Researcher: Our nanobody covers a surface of a DUF7718 domain-containing protein from Halobacteria, where an acidic helical face meets strands and loops bearing nonpolar side chains.

The target sequence is MTDYEVTPPPERLADRVQLRTAFSTERGEVTKFMIQLEYWLDGDWHEVVRYDHDRDAPGGHDVTEEGVHRDVYRDGEKYDTEEVSPPIPANEAFDHAEEDLRENIERLIKRFEKWHGVKDRSDP

The starting binder is QLQLVESGGGLVQAGGSLRLSCTASGSSDKMGWFRQGPGKEREFVAYINLKYGSIYYADSVKGRFTISRDNAKNTLYLQMNSLKSEDTAVYYCAASSSPFLTADVWGKGTRVTVSS

Modeller: The structures and binding effects here are all inferred by computation, not observed. Numbering runs sequentially along each chain rather than by an antibody scheme. Each candidate makes changes to the incumbent, the best binder so far.

Researcher: Binder Y56 lies against target P8, T21 and F23 and hydrogen-bonds to E98. Which way does Y56->R shift affinity?

Modeller: Downward; predicted affinity drops. The candidate has no reliable pose, but a flexible, charged arginine probably suits that largely nonpolar patch less well than a ring.

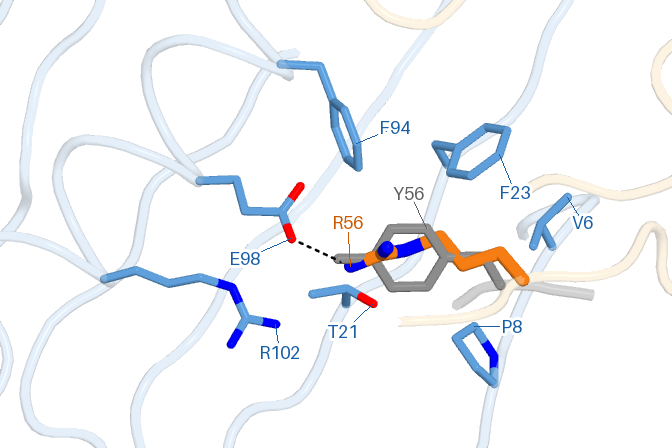
Y56->R is shown with the old side chain gray, the new one orange, and target residues, including P8, F23 and E98, blue. These views use one predicted model apiece and draw its polar contacts as dashes; only those that persist from model to model count as bonds in the text.

Researcher: Binder S54 hydrogen-bonds to target E98 and R102, beside the patch under Y56. Before I order S54->E/Y56->Q, does it hurt binding?

Modeller: Yes, predicted binding suffers, and the new contacts are uncertain. Glutamate may repel target E98, while glutamine gives up the ring; either could be responsible.

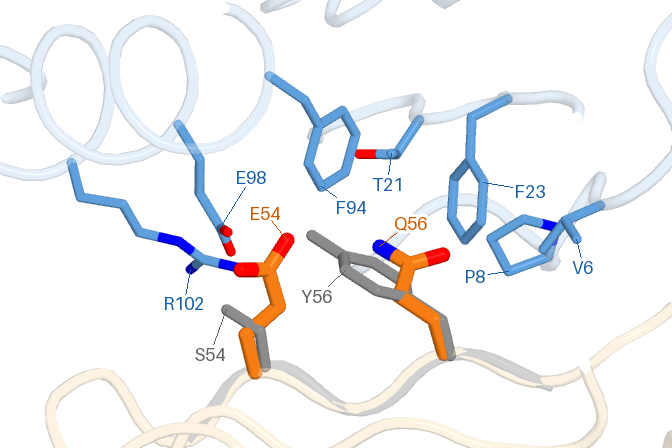
S54->E/Y56->Q is laid onto the incumbent's pose near target F23, E98 and R102.

Researcher: Binder Y52 rests against target R102, which S54 also contacts. Will Y52->K/S54->D let the binder engage more strongly?

Modeller: No, less strongly, by prediction. Without a dependable pose, I can only suggest charge repulsion: lysine near target R102, aspartate near E98.

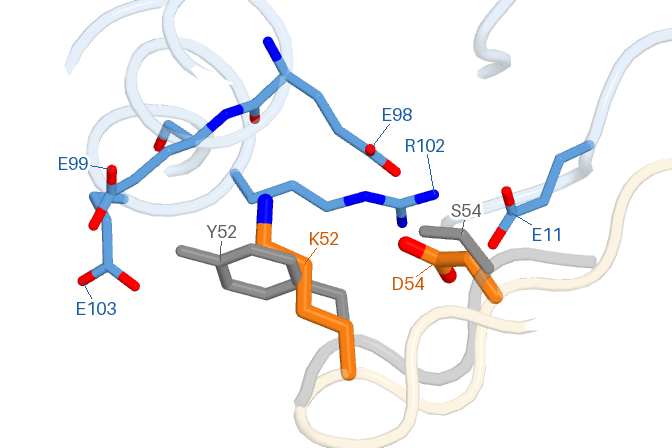
Y52->K/S54->D is laid onto the incumbent's pose near target E98, E99 and R102.

Researcher: Binder L101 touches target T25, G28 and V30, and its backbone hydrogen-bonds to N91. With Y52 still on target R102, choose a label for Y52->W/L101->F: beneficial, detrimental or neutral.

Modeller: Beneficial, with a large predicted gain, so this becomes the incumbent. W52 spreads over target E99, R102 and E103 and hydrogen-bonds to E99. F101 keeps the backbone bond and nestles among target F23, T25, V30, N91 and F94, while binder F100 leaves F23 and F94. Larger rings plausibly fill these sites better, though this candidate cannot separate their contributions.

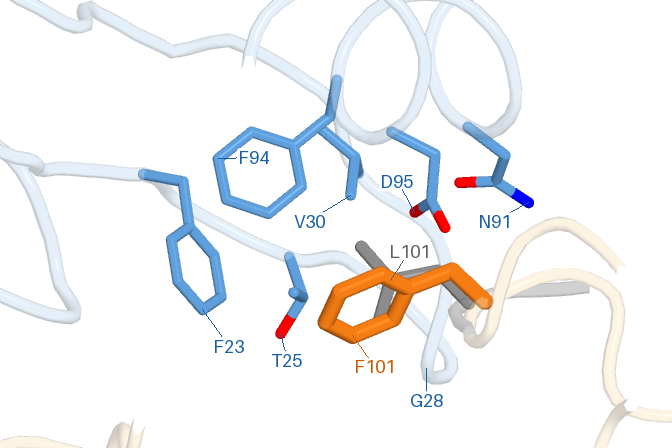
L101->F is shown among target F23, T25, V30, N91 and F94.

Researcher: Binder P99 now sits against target E92 and D95. Should I prioritize P99->S?

Modeller: Yes; predicted binding rises, and S99 joins the incumbent. It stays against target E92 and hydrogen-bonds to D95 and the N91 backbone. Binder Y47 and T102 gain hydrogen bonds to target D95 and N91 respectively, although binder F44 and D59 lose some contacts. A small hydroxyl side chain seems to suit this polar stretch of helix.

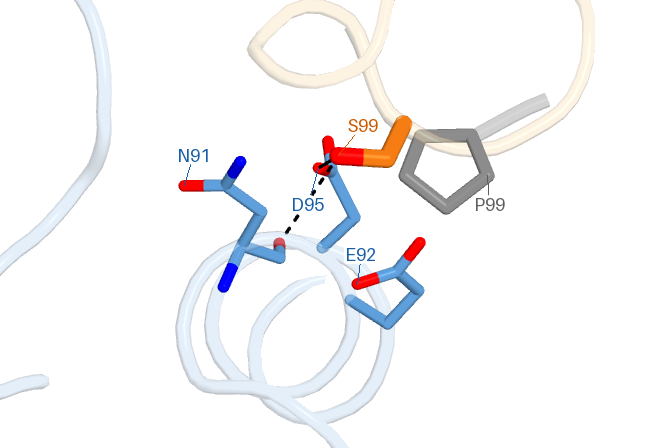
P99->S is shown beside target N91, E92 and D95.

Researcher: Given those serine bonds to target N91 and D95, can S99->Q out-bind the incumbent?

Modeller: No, it is predicted to fall far short. Glutamine touches target E92 and D95 without serine's hydrogen bonds, and those from binder Y47 and T102 also disappear. It is probably too long for this network.

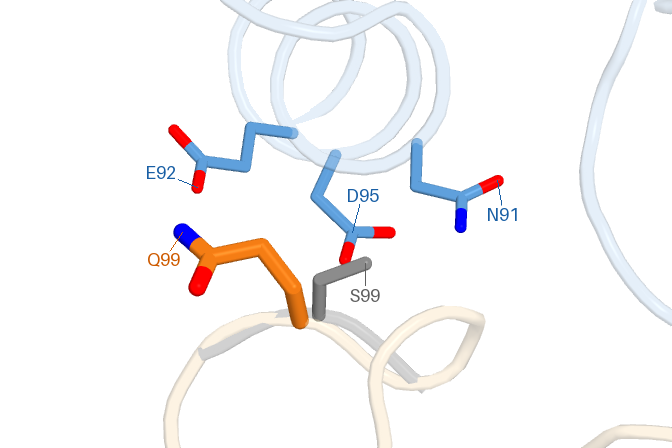
S99->Q is shown beside target N91, E92 and D95.

Researcher: Binder T102, like S99, hydrogen-bonds to target N91. In which direction does S99->N/T102->R move affinity?

Modeller: Downward, in the predictions. R102 touches target N91 and forms a salt bridge with E92, but N99 merely rests on E92, and binder Y47 and F101 lose their hydrogen bonds. The new charge pair apparently cannot repay the lost bonds.

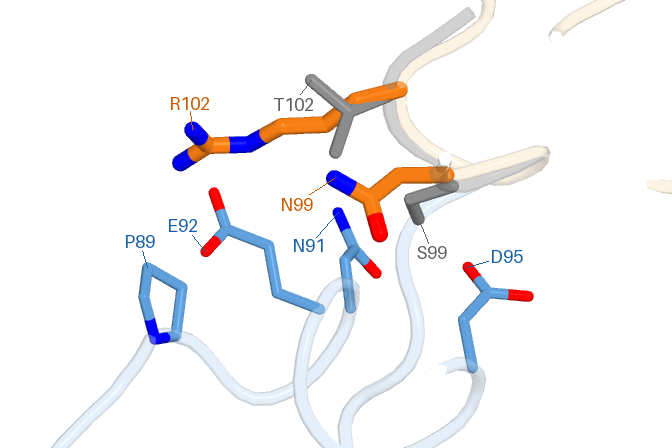
S99->N/T102->R is shown with target P89, N91, E92 and D95.

Researcher: Binder W52 covers target E99, R102 and E103, while F100 only grazes D95. Before W52->D/F100->R goes on the order sheet, does it hurt?

Modeller: Yes, computed binding suffers badly, and no trustworthy pose emerges. Aspartate would put negative charge among target glutamates, though the arginine may contribute too.

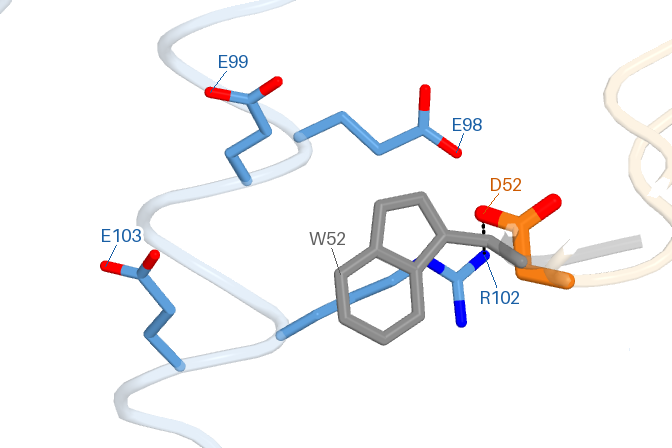
W52->D is shown against target E98, E99, R102 and E103.

Researcher: Binder Y47 hydrogen-bonds to target D95. Y56 now contacts target V6, P8, T21, F23 and F94, still bonding to E98. Will Y47->E/Y56->N engage more strongly?

Modeller: No, far less strongly, as modelled. Its placement is unresolved, but glutamate could repel target D95, and asparagine probably covers too little of the nonpolar patch.

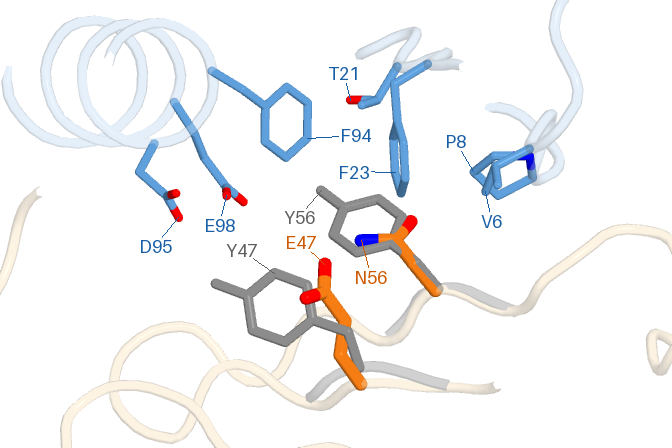
Y47->E/Y56->N is laid onto the incumbent's pose near target F23, F94, D95 and E98.

Researcher: Y56->F keeps the ring on that patch and removes the hydroxyl that bonds to target E98. Beneficial, detrimental or neutral?

Modeller: Detrimental, with a large predicted loss. Phenylalanine still touches target P8, T21, F23 and F94, but the V6 contact and E98 bond vanish, as does binder Y47's bond to D95. This suggests the hydroxyl anchors the ring.

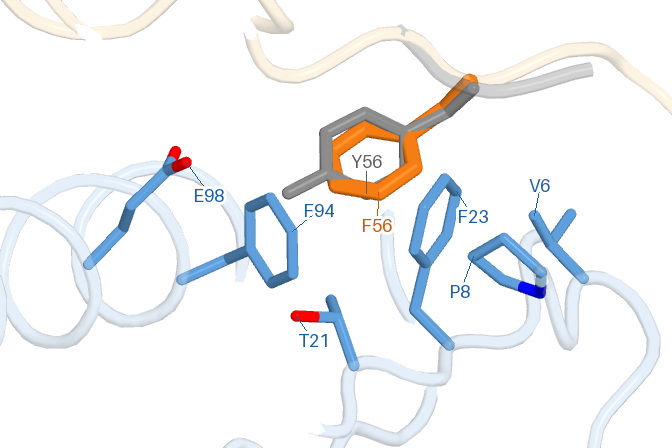
Y56->F is shown among target V6, P8, F23, F94 and E98.

Researcher: Binder S54 bridges target E98 and R102. Does S54->G deserve priority?

Modeller: No; expected binding falls sharply. Glycine makes no lasting contact, and binder K51 loses its salt bridge to target E103. Binder N49 picks up a hydrogen bond to E98, apparently a poor substitute for serine's. Glycine may also loosen the loop.

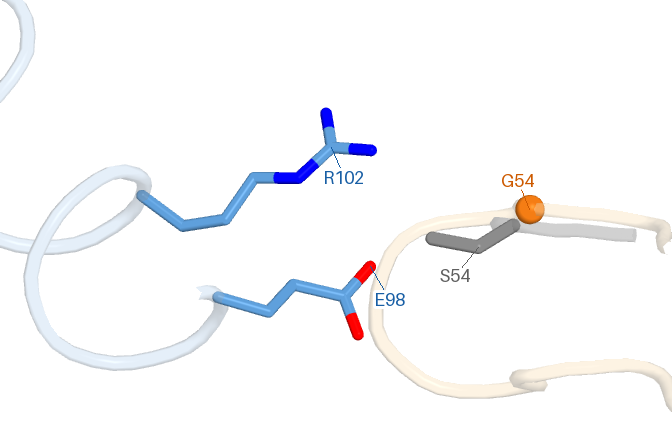
S54->G is shown beside target E98 and R102.

Researcher: Binder F101 sits among target F23, T25, V30, N91 and F94. Can F101->Y out-bind the incumbent?

Modeller: No, its predicted binding is far weaker. Tyrosine holds no stable contact, and binder S99 loses its hold on target N91 and E92, despite contacts gained elsewhere. The largely nonpolar site likely has no room or partner for a hydroxyl.

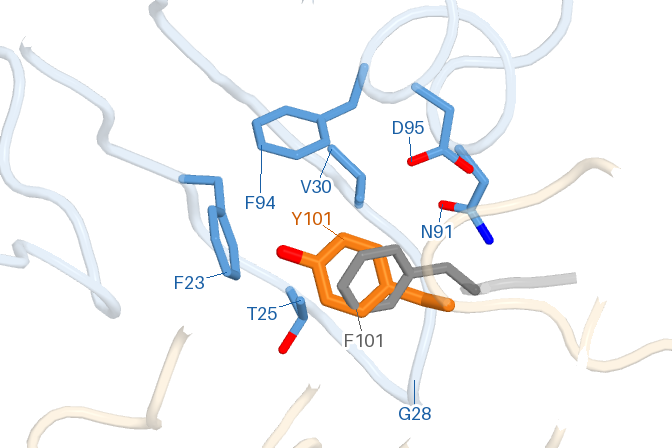
F101->Y is shown among target F23, T25, V30 and F94.

Researcher: Binder W52 lies on target E99, R102 and E103, and Y56 on the patch around F23. Predict the direction for W52->K/Y56->T.

Modeller: Steeply downward for computed affinity. The pose is too uncertain for contacts to explain it, though losing both aromatic surfaces is a plausible cause.

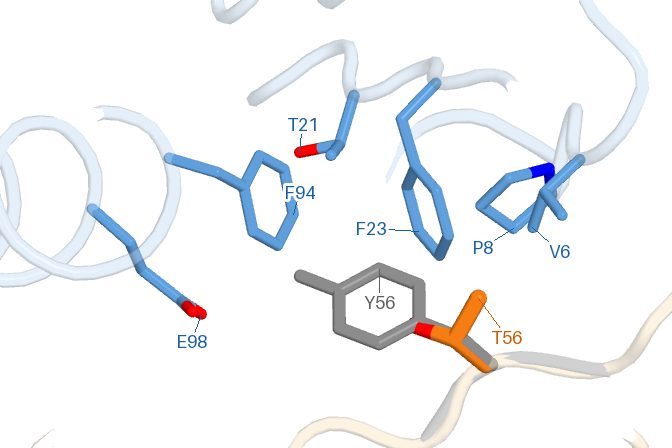
Y56->T is laid onto the incumbent's pose near target P8, F23 and E98.

Researcher: Binder K30 now only brushes target D95, and T102 hydrogen-bonds to N91. Before I order K30->E/T102->I, does it hurt binding?

Modeller: Yes, predicted binding suffers greatly. E30 brings a negative charge close to target D95, and I102 touches N91 and E92 without a hydrogen bond. Binder Y47, K51 and W52 also lose polar contacts. Repulsion and the missing hydroxyl may both matter.

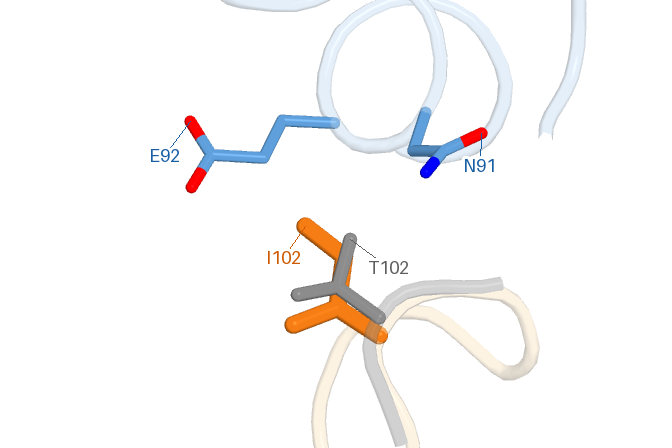
T102->I is shown beside target N91 and E92.

Researcher: Binder W52 hydrogen-bonds to target E99 while also covering R102 and E103. Will the reversion W52->Y engage more strongly?

Modeller: No, about as strongly in the predictions, so the incumbent keeps W52. Tyrosine rests on target R102 and hydrogen-bonds to E103, while binder K51 loses its bridge to E99. Either ring seems adequate, which suggests that L101->F supplies most of the earlier paired gain.

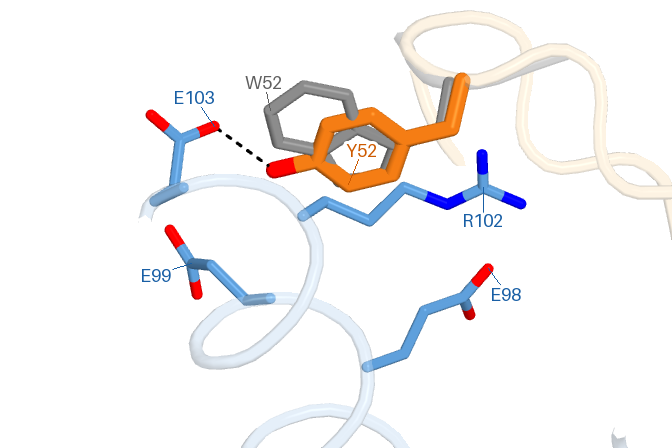
W52->Y is shown against target E99, R102 and E103.

Researcher: Binder Y56 covers the F23 patch and bonds to target E98; S99 bonds to N91 and D95. Which label fits Y56->S/S99->A?

Modeller: Detrimental, by a wide predicted margin. No convincing pose emerges, but removing a ring at one site and a hydroxyl at the other could undermine both.

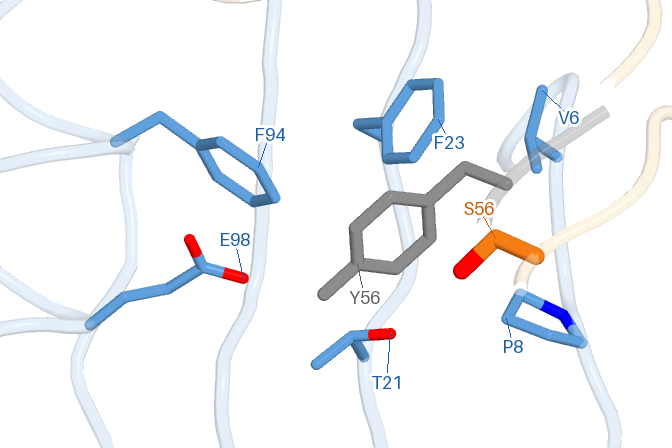
Y56->S is shown among target P8, T21, F23 and E98.

Researcher: Binder K51 forms salt bridges with target E99 and E103, along the helix from Y56's partner E98. Should I prioritize K51->N/Y56->F?

Modeller: No; modelled binding falls heavily, and the contacts are unclear. Y56->F is already costly alone, so this says little about the lysine.

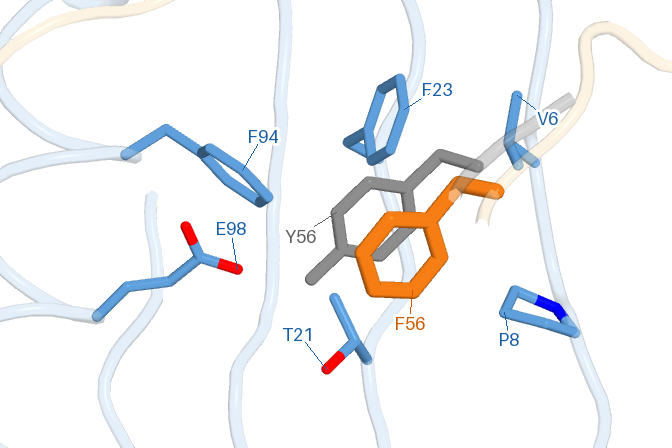
Y56->F is shown with target P8, F23, F94 and E98.

Researcher: Binder S98 only skims target D95, while S99 hydrogen-bonds to it and to N91. Can S98->Y/S99->L out-bind the incumbent?

Modeller: No, it is predicted to fall far short. There is no reliable pose to inspect, but leucine cannot make serine's side-chain bonds, and both bulky residues may crowd the helix.

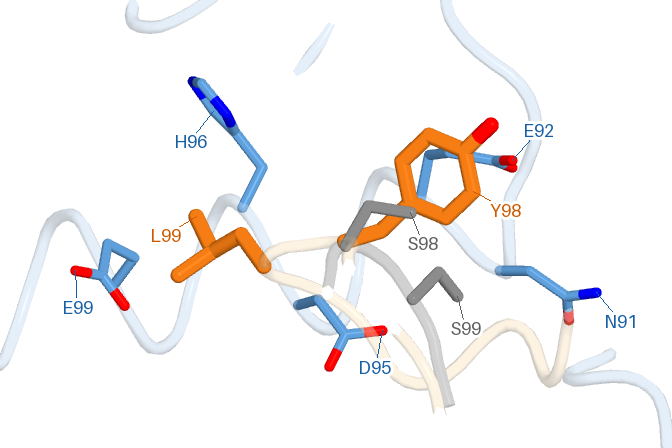
S98->Y/S99->L is laid onto the incumbent's pose near target N91, E92 and D95.

Researcher: Which design comes out best overall?

Modeller: The one carrying Y52->W/P99->S/L101->F. It is predicted to bind far better than the start, with moderate confidence in its interface.

Its sequence is QLQLVESGGGLVQAGGSLRLSCTASGSSDKMGWFRQGPGKEREFVAYINLKWGSIYYADSVKGRFTISRDNAKNTLYLQMNSLKSEDTAVYYCAASSSSFFTADVWGKGTRVTVSS

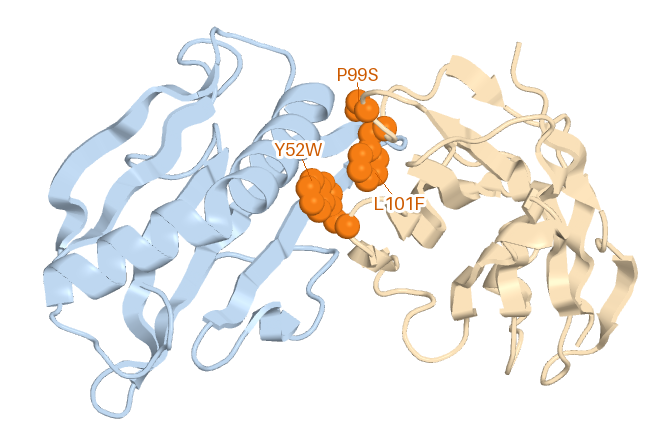
The whole final complex is shown with the target pale blue, the binder pale orange, and side chains that differ from the start as orange spheres.

Researcher: What does this target want from a binder?

Modeller: The predictions favor aromatic rings on the nonpolar surface around target F23 and F94: phenylalanine at binder position 101, and tyrosine at 56, whose hydroxyl reaches target E98. Along the helical face they favor small hydrogen-bonding side chains, with binder S54 meeting target E98 and R102, and binder S99 meeting N91 and D95. Position 52 accepts tryptophan or tyrosine. Binder Y47, K51 and T102 add polar contacts, though no candidate isolates their worth.

The predictions argue against adding a hydroxyl at 101, removing the one at 56, or using glycine at 54 or a longer side chain at 99. Less directly, the paired changes also discourage placing acidic residues near target D95, E98 and E99.